# Designing a minibinder against a bacterial hemerythrin domain-containing protein

The target is a hemerythrin domain-containing protein from bacteria.

Target sequence: MSLLREAPGFDDPVGLLAACHGRIEDQCAMLVRLPAHLQANGPDEAARRAGERALRYFETAGRHHHTDEDEDLFPLLLRRAGIAGESALARLIGELGVQHLELERLWLGLRPLLERIREGDVVAPDDLPVEAFAHVYRRHMSREDEQVLPYARRVLSEDERRVLGECMARRREAVPGGAPRSPRG

Starting binder sequence: MSDFEKKIKKFRKKIARFLHELLISVQKKFLEFQDESGEEDTEEFELFFEIRRKLRRKIRKIQ

Predicted starting complex, target first:
């Protein structure tokens, strides 16, 4: 049974970053549904699990994802863009860096509300800024998927990809949780 | 956790949030400066990301 596609591992770090965007989208979709769920049901067991799931994801794997890009991938791409004279790409990477910080700010606002929901406390559905959070994230990921990651696939050498993968793996060994890894049966 | 420990933890979160907002403002100003020059210097972007990395690590330790 070799018909199954092998999921990315640390030997395909750009593929891992792209796969993380799928997981982030899953979290965004869950969060966007949460206000209507709270309106209809209050902070029931499903709402508490949704809060816990989002907290766990964005405090571990989500943080790793931004760090992989900010500390390892983007510096490599900036060096390549400088060599190739591609100043528009450097501008795009700078803008994506601002978006990482803005997403972290939005998360810091959302986090305490999700903590209350996890504990079963009443949170007004209209107080949850999940639409803004999801909108900014989705736009951010789209720019990366369409412009940054394809560029990385074209320009990073085999050695640069290997080093990037090692950095990503080492980061997850030092701060466990939510680490990207190949799906395994 | 004591009331004092809870107050210290809450204060640390407020300071970290303030420093994070400052970092956003600094990065936006960096981009504005790059626009004003009319030339985007990838070496300055690389240096900025290195400085940004160090600052973010310190902010995380405050939290």
């Amino acid at each position: 049974m070799s018909l199954l596609r092998e999921a990315p591992g640390f030997d395909d770090p750009v593929g891992l970053l792209a796969a993380c965007h799928g997981r982030i989208e899953d979290q965004c979709a869950m969060l966007v549904r949460l206000p209507a769920h709270l309106q209809a049901n209050g902070p029931d067991e499903a709402a508490r699990r949704a809060g816990e799931r989002a907290l766990r994801y964005f405090e571990t794997a989500g943080r790793h994802h931004h760090t992989d890009e900010d500390e390892d991938l983007f510096p490599l791409l900036l060096r390549r863009a400088g060599i190739a004279g591609e100043s528009a790409l450097a501008r795009l990477i700078g803008e994506l860096g601002v978006q990482h910080l803005e997403l972290e700010r939005l998360w810091l606002g959302l986090r305490p509300l999700l903590e209350r929901i996890r504990e079963g406390d009443v949170v007004a559905p209209d107080d949850l800024p999940v639409e803004a959070f999801a909108h900014v994230y989705r736009r951010h990921m789209s720019r990366e998927d369409e412009q940054v990651l394809p560029y990385a696939r074209r320009v990073l050498s085999e050695d640069e990809r290997r080093v990037l993968g090692e950095c990503m793996a080492r980061r997850r060994e030092a701060v466990p949780g939510g680490a990207p890894r190949s799906p395994r049966g | 956790m004591s009331d004092f420990e809870k107050k210290i933890k809450k204060f640390r979160k407020k300071i970290a949030r303030f420093l994070h907002e400052l970092l956003i403002s600094v990065q936006k100003k960096f981009l504005e400066f790059q626009d004003e020059s009319g030339e985007e210097d990838t070496e300055e972007f690389e240096l900025f990301f290195e400085i940004r990395r160090k600052l973010r690590r310190k902010i995380r330790k405050i939290q």

Every structure described here is computed, and every effect on binding comes from a prediction rather than a measurement.

## The middle of the interface

In trial 1, the predicted effect of F49→Y on binding is negative. F49, on binder helix 2, lies against target F74, L78, I93 and G94, a largely hydrophobic patch. Tyrosine keeps only the contact with L78. Its added hydroxyl needs both room and a hydrogen-bonding partner, and this snug site probably accommodates it poorly. The starting design remains the running best.

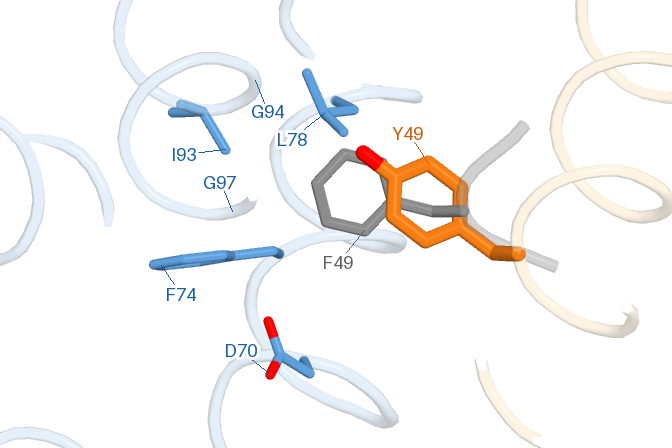
F49→Y is shown with target F74, L78, I93 and G94, with the old side chain in gray, the new one in orange and target residues in blue. Only one of the repeated predictions is pictured each time, with dashes for its possible hydrogen bonds; the text goes by what most predictions agree on, which may be fewer bonds.

Trial 2 makes Q27→Y, which the model says is likely to diminish binding greatly. Q27, on binder helix 1, hydrogen-bonds to the backbone of target G94 and rests against G97, V98 and L101. With tyrosine, the binder can no longer be placed reliably. Glycines let a partner approach a helix closely, and a rigid ring may be unable to reproduce the fit of the slender glutamine. Q27 stays.

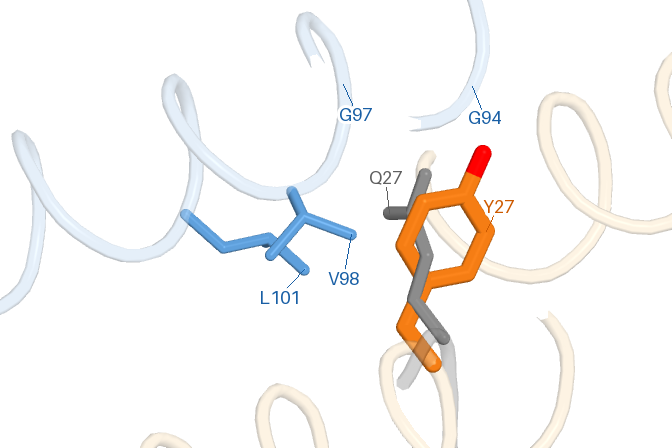
Q27→Y is shown with target G94, G97, V98 and L101.

Under the I24→T variant of trial 3, interaction with the target is predicted to be strongly disfavoured. I24, on binder helix 1, touches target L101, E102 and R105, and the variant yields no dependable model of the complex. Threonine is branched like isoleucine but smaller and polar, so it probably covers L101 and the nonpolar stems of the charged residues less well. I24 is retained.

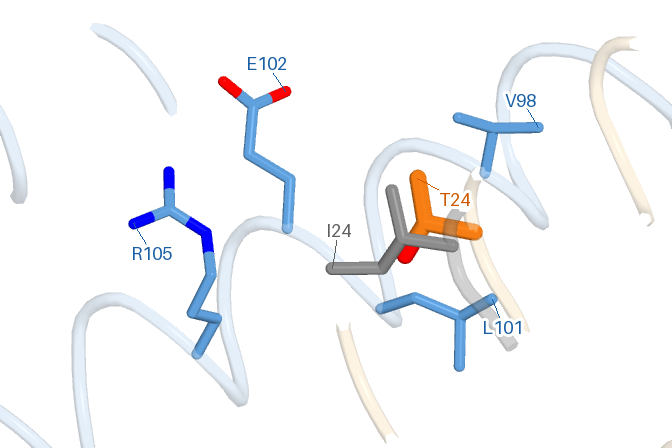
I24→T is shown with target V98, L101, E102 and R105.

In trial 4, L31→F has a large negative effect on predicted binding. L31, further along binder helix 1, sits against target G94 and E95. Phenylalanine leaves the binding arrangement uncertain. Both side chains are hydrophobic, so shape is the likelier problem: the broad ring may not fit where the helices approach each other. Leucine is kept.

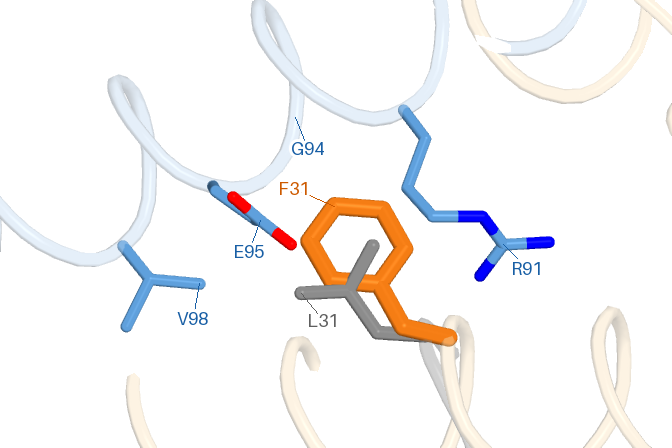
L31→F is shown with target R91, G94, E95 and V98.

According to the model, Q27→D in trial 5 likely weakens binding sharply. As with tyrosine, no trustworthy placement emerges. Aspartate is shorter than glutamine and, when charged, cannot donate a hydrogen bond to a backbone carbonyl such as that of target G94. It also brings charge close to target V98 and L101. The two substitutions together suggest that this site depends on the reach and neutral amide of Q27, which stays.

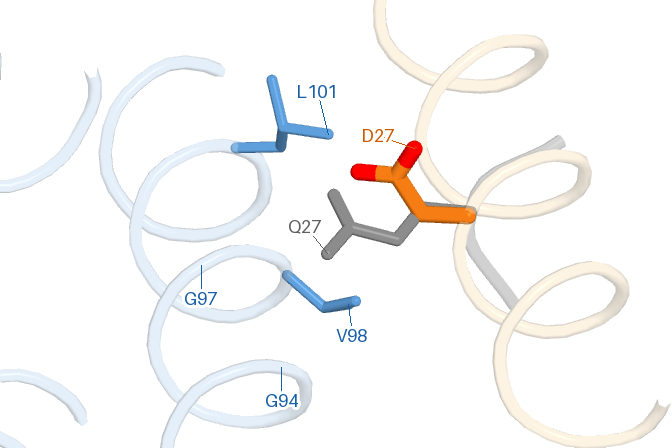
Q27→D is shown with target G94, G97, V98 and L101.

## Along the flanks of the binder helices

With E46→G in trial 6, the interaction is expected to be disfavoured. E46, on binder helix 2, lies along target L78 and R79 and hydrogen-bonds to the R79 backbone. Glycine only grazes L78. Removing the side chain gives up both surface contact and the hydrogen bond, and glycine's flexibility may also loosen the helix. The substitution is dropped.

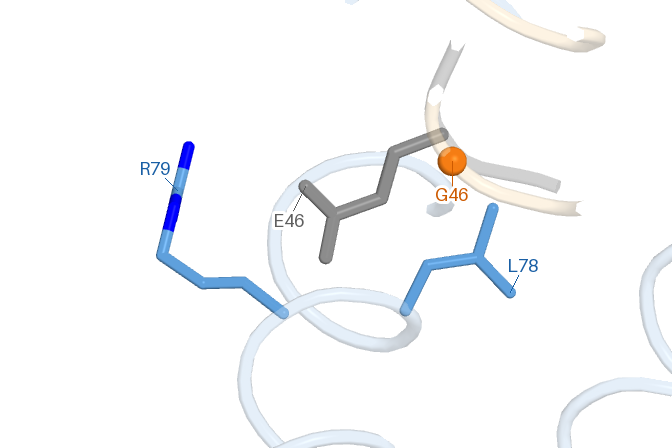
E46→G is shown with target L78 and R79.

The computed effect of L31→V in trial 7 is negative, though milder than that of phenylalanine. Binder V31 still touches target G94, but exchanges the contact with E95 for one with R91. Valine is shorter and less suited to a helix than leucine. Since both a larger and a smaller hydrophobic residue fare worse, leucine appears to match the available space. The starting design is still the running best.

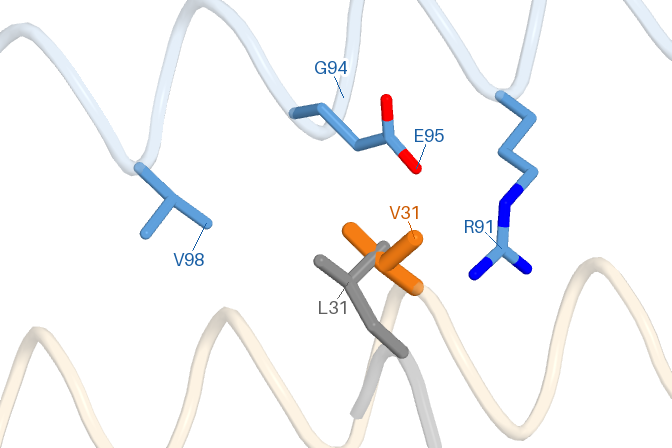
L31→V is shown with target R91, G94, E95 and V98.

The model indicates that R60→D, in trial 8, likely enhances binding greatly. R60, near the end of binder helix 2, hydrogen-bonds to target T67 but also lies against target R63, bringing positive charges together. D60 makes no lasting contact with the target. Elsewhere, binder R17 gains contact with target L108, while binder R56 loses its salt bridge to target E104.

Relief of charge repulsion is the most plausible explanation, and it would mean that removing an unfavourable contact can be worth more than keeping a hydrogen bond. The R60→D design becomes the running best.

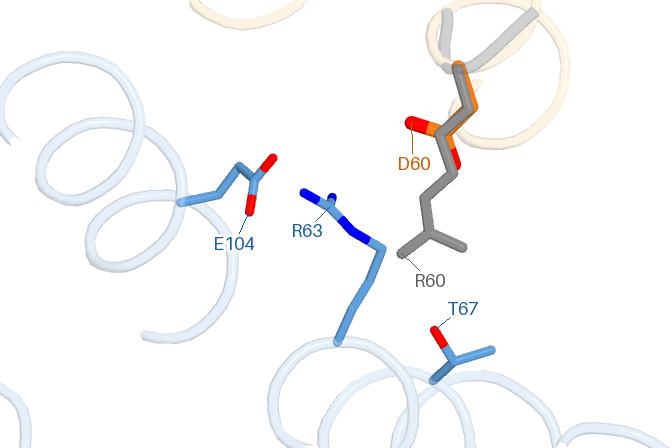
R60→D is shown with target R63, T67 and E104.

Under F45→Y in trial 9, interaction with the target is predicted to be favoured. On binder helix 2, tyrosine preserves the contacts that phenylalanine makes with target L78, A90, R91 and G94. Nearby, binder E40 gains a salt bridge to R91, which may contribute to the gain. The hydroxyl forms no identified hydrogen bond to the target, but this site beside a charged residue may tolerate it better than the site around binder F49. The running best now carries F45→Y/R60→D.

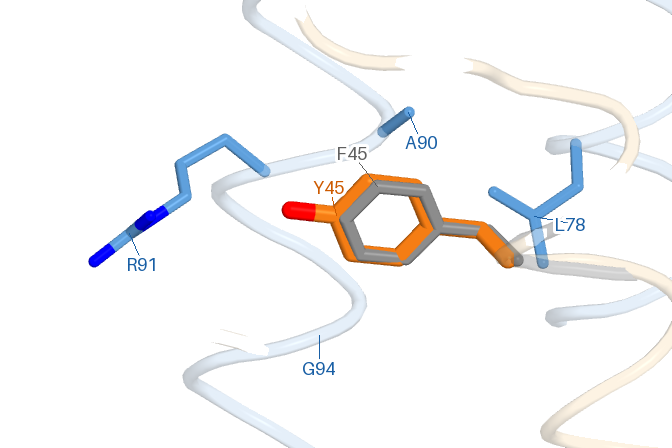
F45→Y is shown with target L78, A90, R91 and G94.

In trial 10, the effect of K9→R on modelled binding is strongly negative. Neither residue at this position, early in binder helix 1, makes a persistent contact with the target, and the charge is unchanged. The only difference noted is a new contact between binder Q27 and target L101. The contacts do not explain this result. K9 is retained.

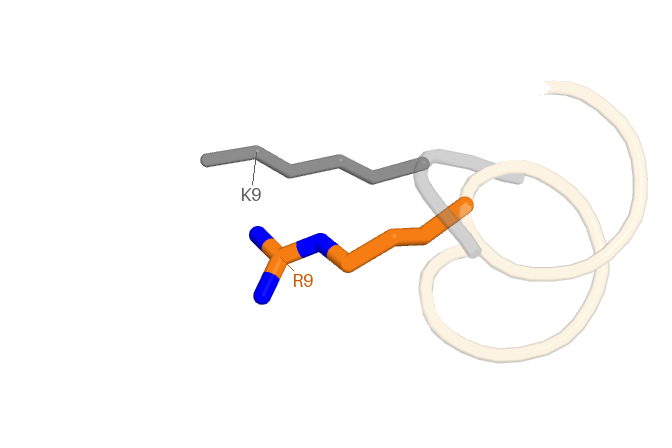
K9→R is shown, with no target residue near enough to be drawn.

## Helix 2 and its surroundings

From what the model says, R52→M in trial 11 likely diminishes binding severely. R52, on binder helix 2, forms a salt bridge with target D70, hydrogen-bonds to the backbone of G97 and lies against G97 and L101. With methionine, the model cannot settle on a convincing complex. Methionine offers a long nonpolar chain but cannot replace the guanidinium group, which probably ties these parts of the target to the binder. R52 stays.

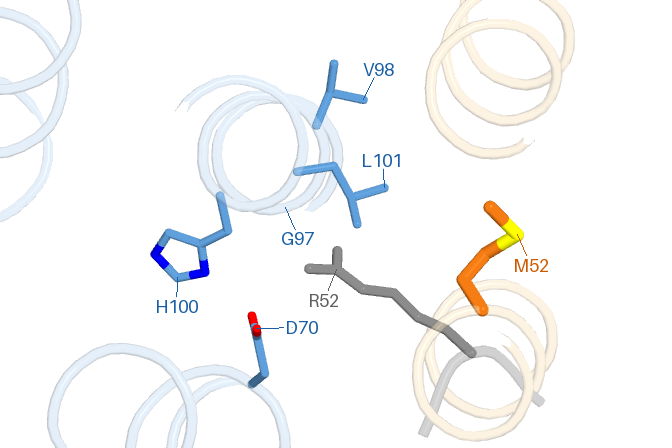
R52→M is shown with target D70, G97, V98, H100 and L101.

With T42→V in trial 12, the predicted interaction is essentially unaffected. T42, at the start of binder helix 2, touches target G82 and A90. Valine keeps these contacts and adds A81 and S87, while binder R56 regains its salt bridge to target E104. The two side chains are similar in shape, and the threonine hydroxyl seems to matter little here. Additional contacts need not make a better design, and the running best keeps T42.

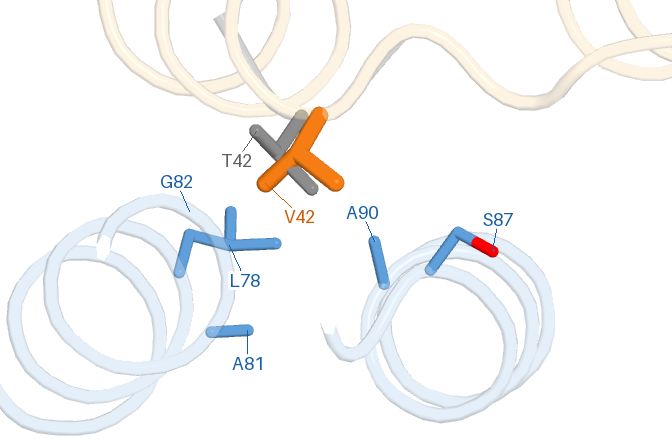
T42→V is shown with target L78, A81, G82, S87 and A90.

The expected effect of F49→H in trial 13 is large and negative. In the running best, binder F49 contacts target F74, L78, I93, G94 and G97. Histidine leaves the binder without a well-defined position. Its ring is smaller and more polar, so, as with tyrosine, aromatic character alone seems insufficient for this hydrophobic patch. F49 is kept.

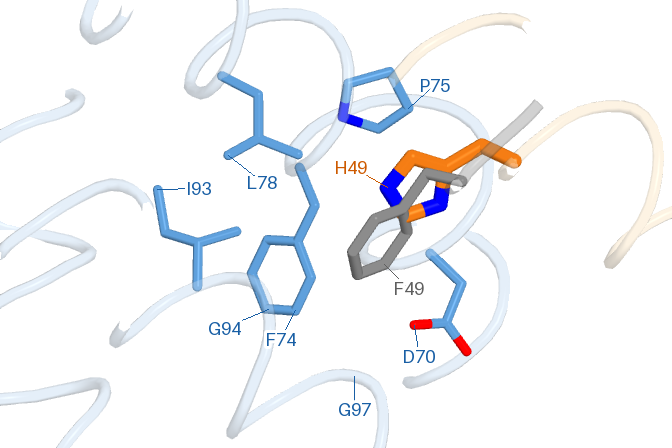
F49→H is shown with target F74, L78, I93, G94 and G97.

For R17→M in trial 14, the model points to much weaker binding. R17, on binder helix 1, only brushes target L108, whereas methionine settles against it. Binder R56 and D60 gain salt bridges to target E104 and R63, respectively, but binder E40 loses its bridge to target R91. This exchange may reflect a small shift of the whole binder, although it does not clearly account for so large a decline. The substitution is not carried forward.

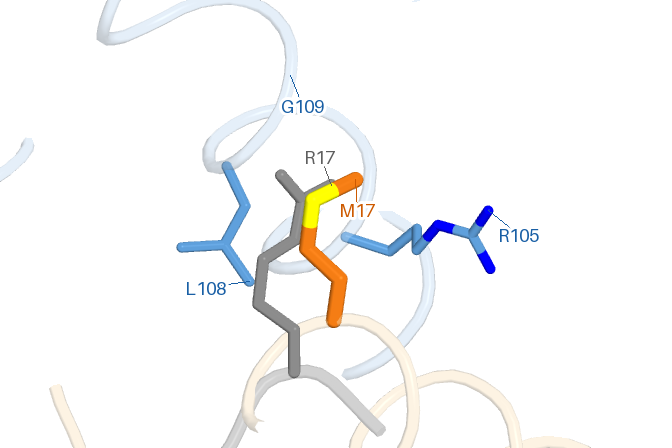
R17→M is shown with target R105, L108 and G109.

Under F49→L in trial 15, the interaction is predicted to be heavily disfavoured. Leucine loses the phenylalanine contacts and makes only a glancing one with target P75. Binder L31 and E40 also lose contact with target R91, and E40 with target S87. The R56–E104 and D60–R63 salt bridges from binder to target appear again but do not compensate. Taken with tyrosine and histidine, this suggests that the site needs the size, flatness and nonpolar surface of F49 together, and it stays.

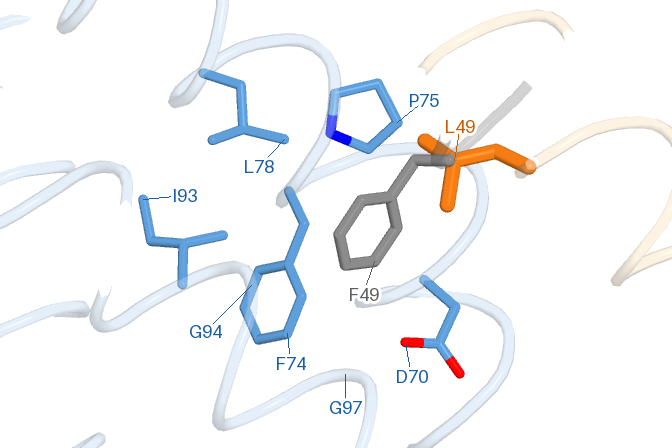
F49→L is shown with target F74, P75, L78, I93 and G94.

In trial 16, E40→L has a strongly negative effect on computed binding. E40, in the loop between the binder helices, touches target S87 and forms a salt bridge with R91. Leucine cannot pair with that charge and makes no stable target contact.

The changes spread: binder H20 and L31 lose hydrogen bonds to target L101 and R91, and binder T42 moves from target G82 to R79. Binder Q27 and F49 gain contacts with target L101 and P75, respectively. The acidic loop residue therefore probably helps to position the whole binder, and E40 is retained.

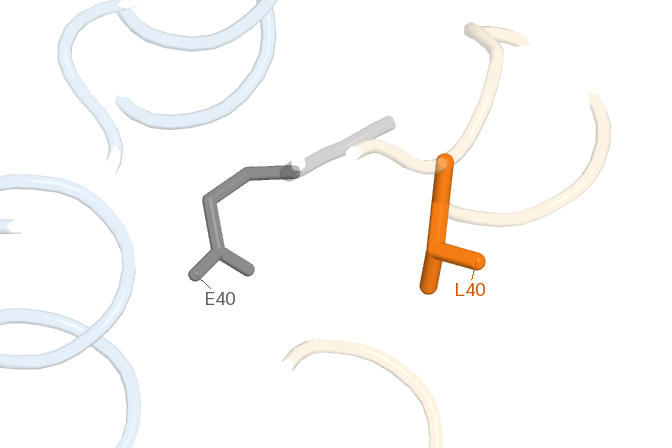
E40→L is shown with the old binder superimposed on the new pose and no target residue near enough to be drawn.

## The complete interface

The best design overall carries F45→Y/R60→D. It is predicted to bind far better than the starting design, and its interface is modelled with confidence.

Final binder sequence: MSDFEKKIKKFRKKIARFLHELLISVQKKFLEFQDESGEEDTEEYELFFEIRRKLRRKIDKIQ

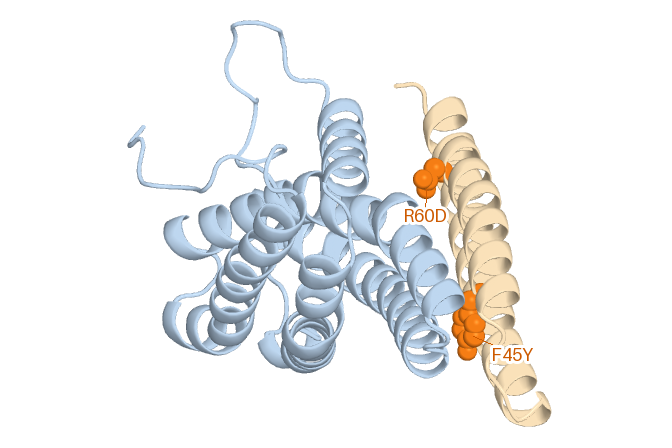
The final complex is shown with the target in pale blue, the binder in pale orange and the side chains changed by F45→Y/R60→D as orange spheres.

The predictions favour a binder that fits closely along the target helix bearing G94, G97 and L101 and covers the adjoining patch of F74, L78 and I93. That patch prefers phenylalanine at binder position 49, while tyrosine is favoured at position 45, beside target A90 and R91. On binder helix 1, the preferred side chains are isoleucine at 24 against target L101, glutamine at 27 reaching the target G94 backbone, and leucine at 31.

Around this core, the predictions favour well-placed charges: binder R52 for target D70, binder E40 for target R91, and binder E46 for target R79. Near target R63, aspartate at binder position 60 is much preferred to arginine. Binder position 42 accepts threonine or valine, and K9 and R17 are best kept, for reasons the contacts leave unclear.

The changes to avoid, by these predictions, are bulky rings at binder positions 27 and 31, smaller or more polar residues at 24 and 49, shortened side chains at 27, 31 and 46, nonpolar replacements at 40 and 52, and a positive charge facing target R63.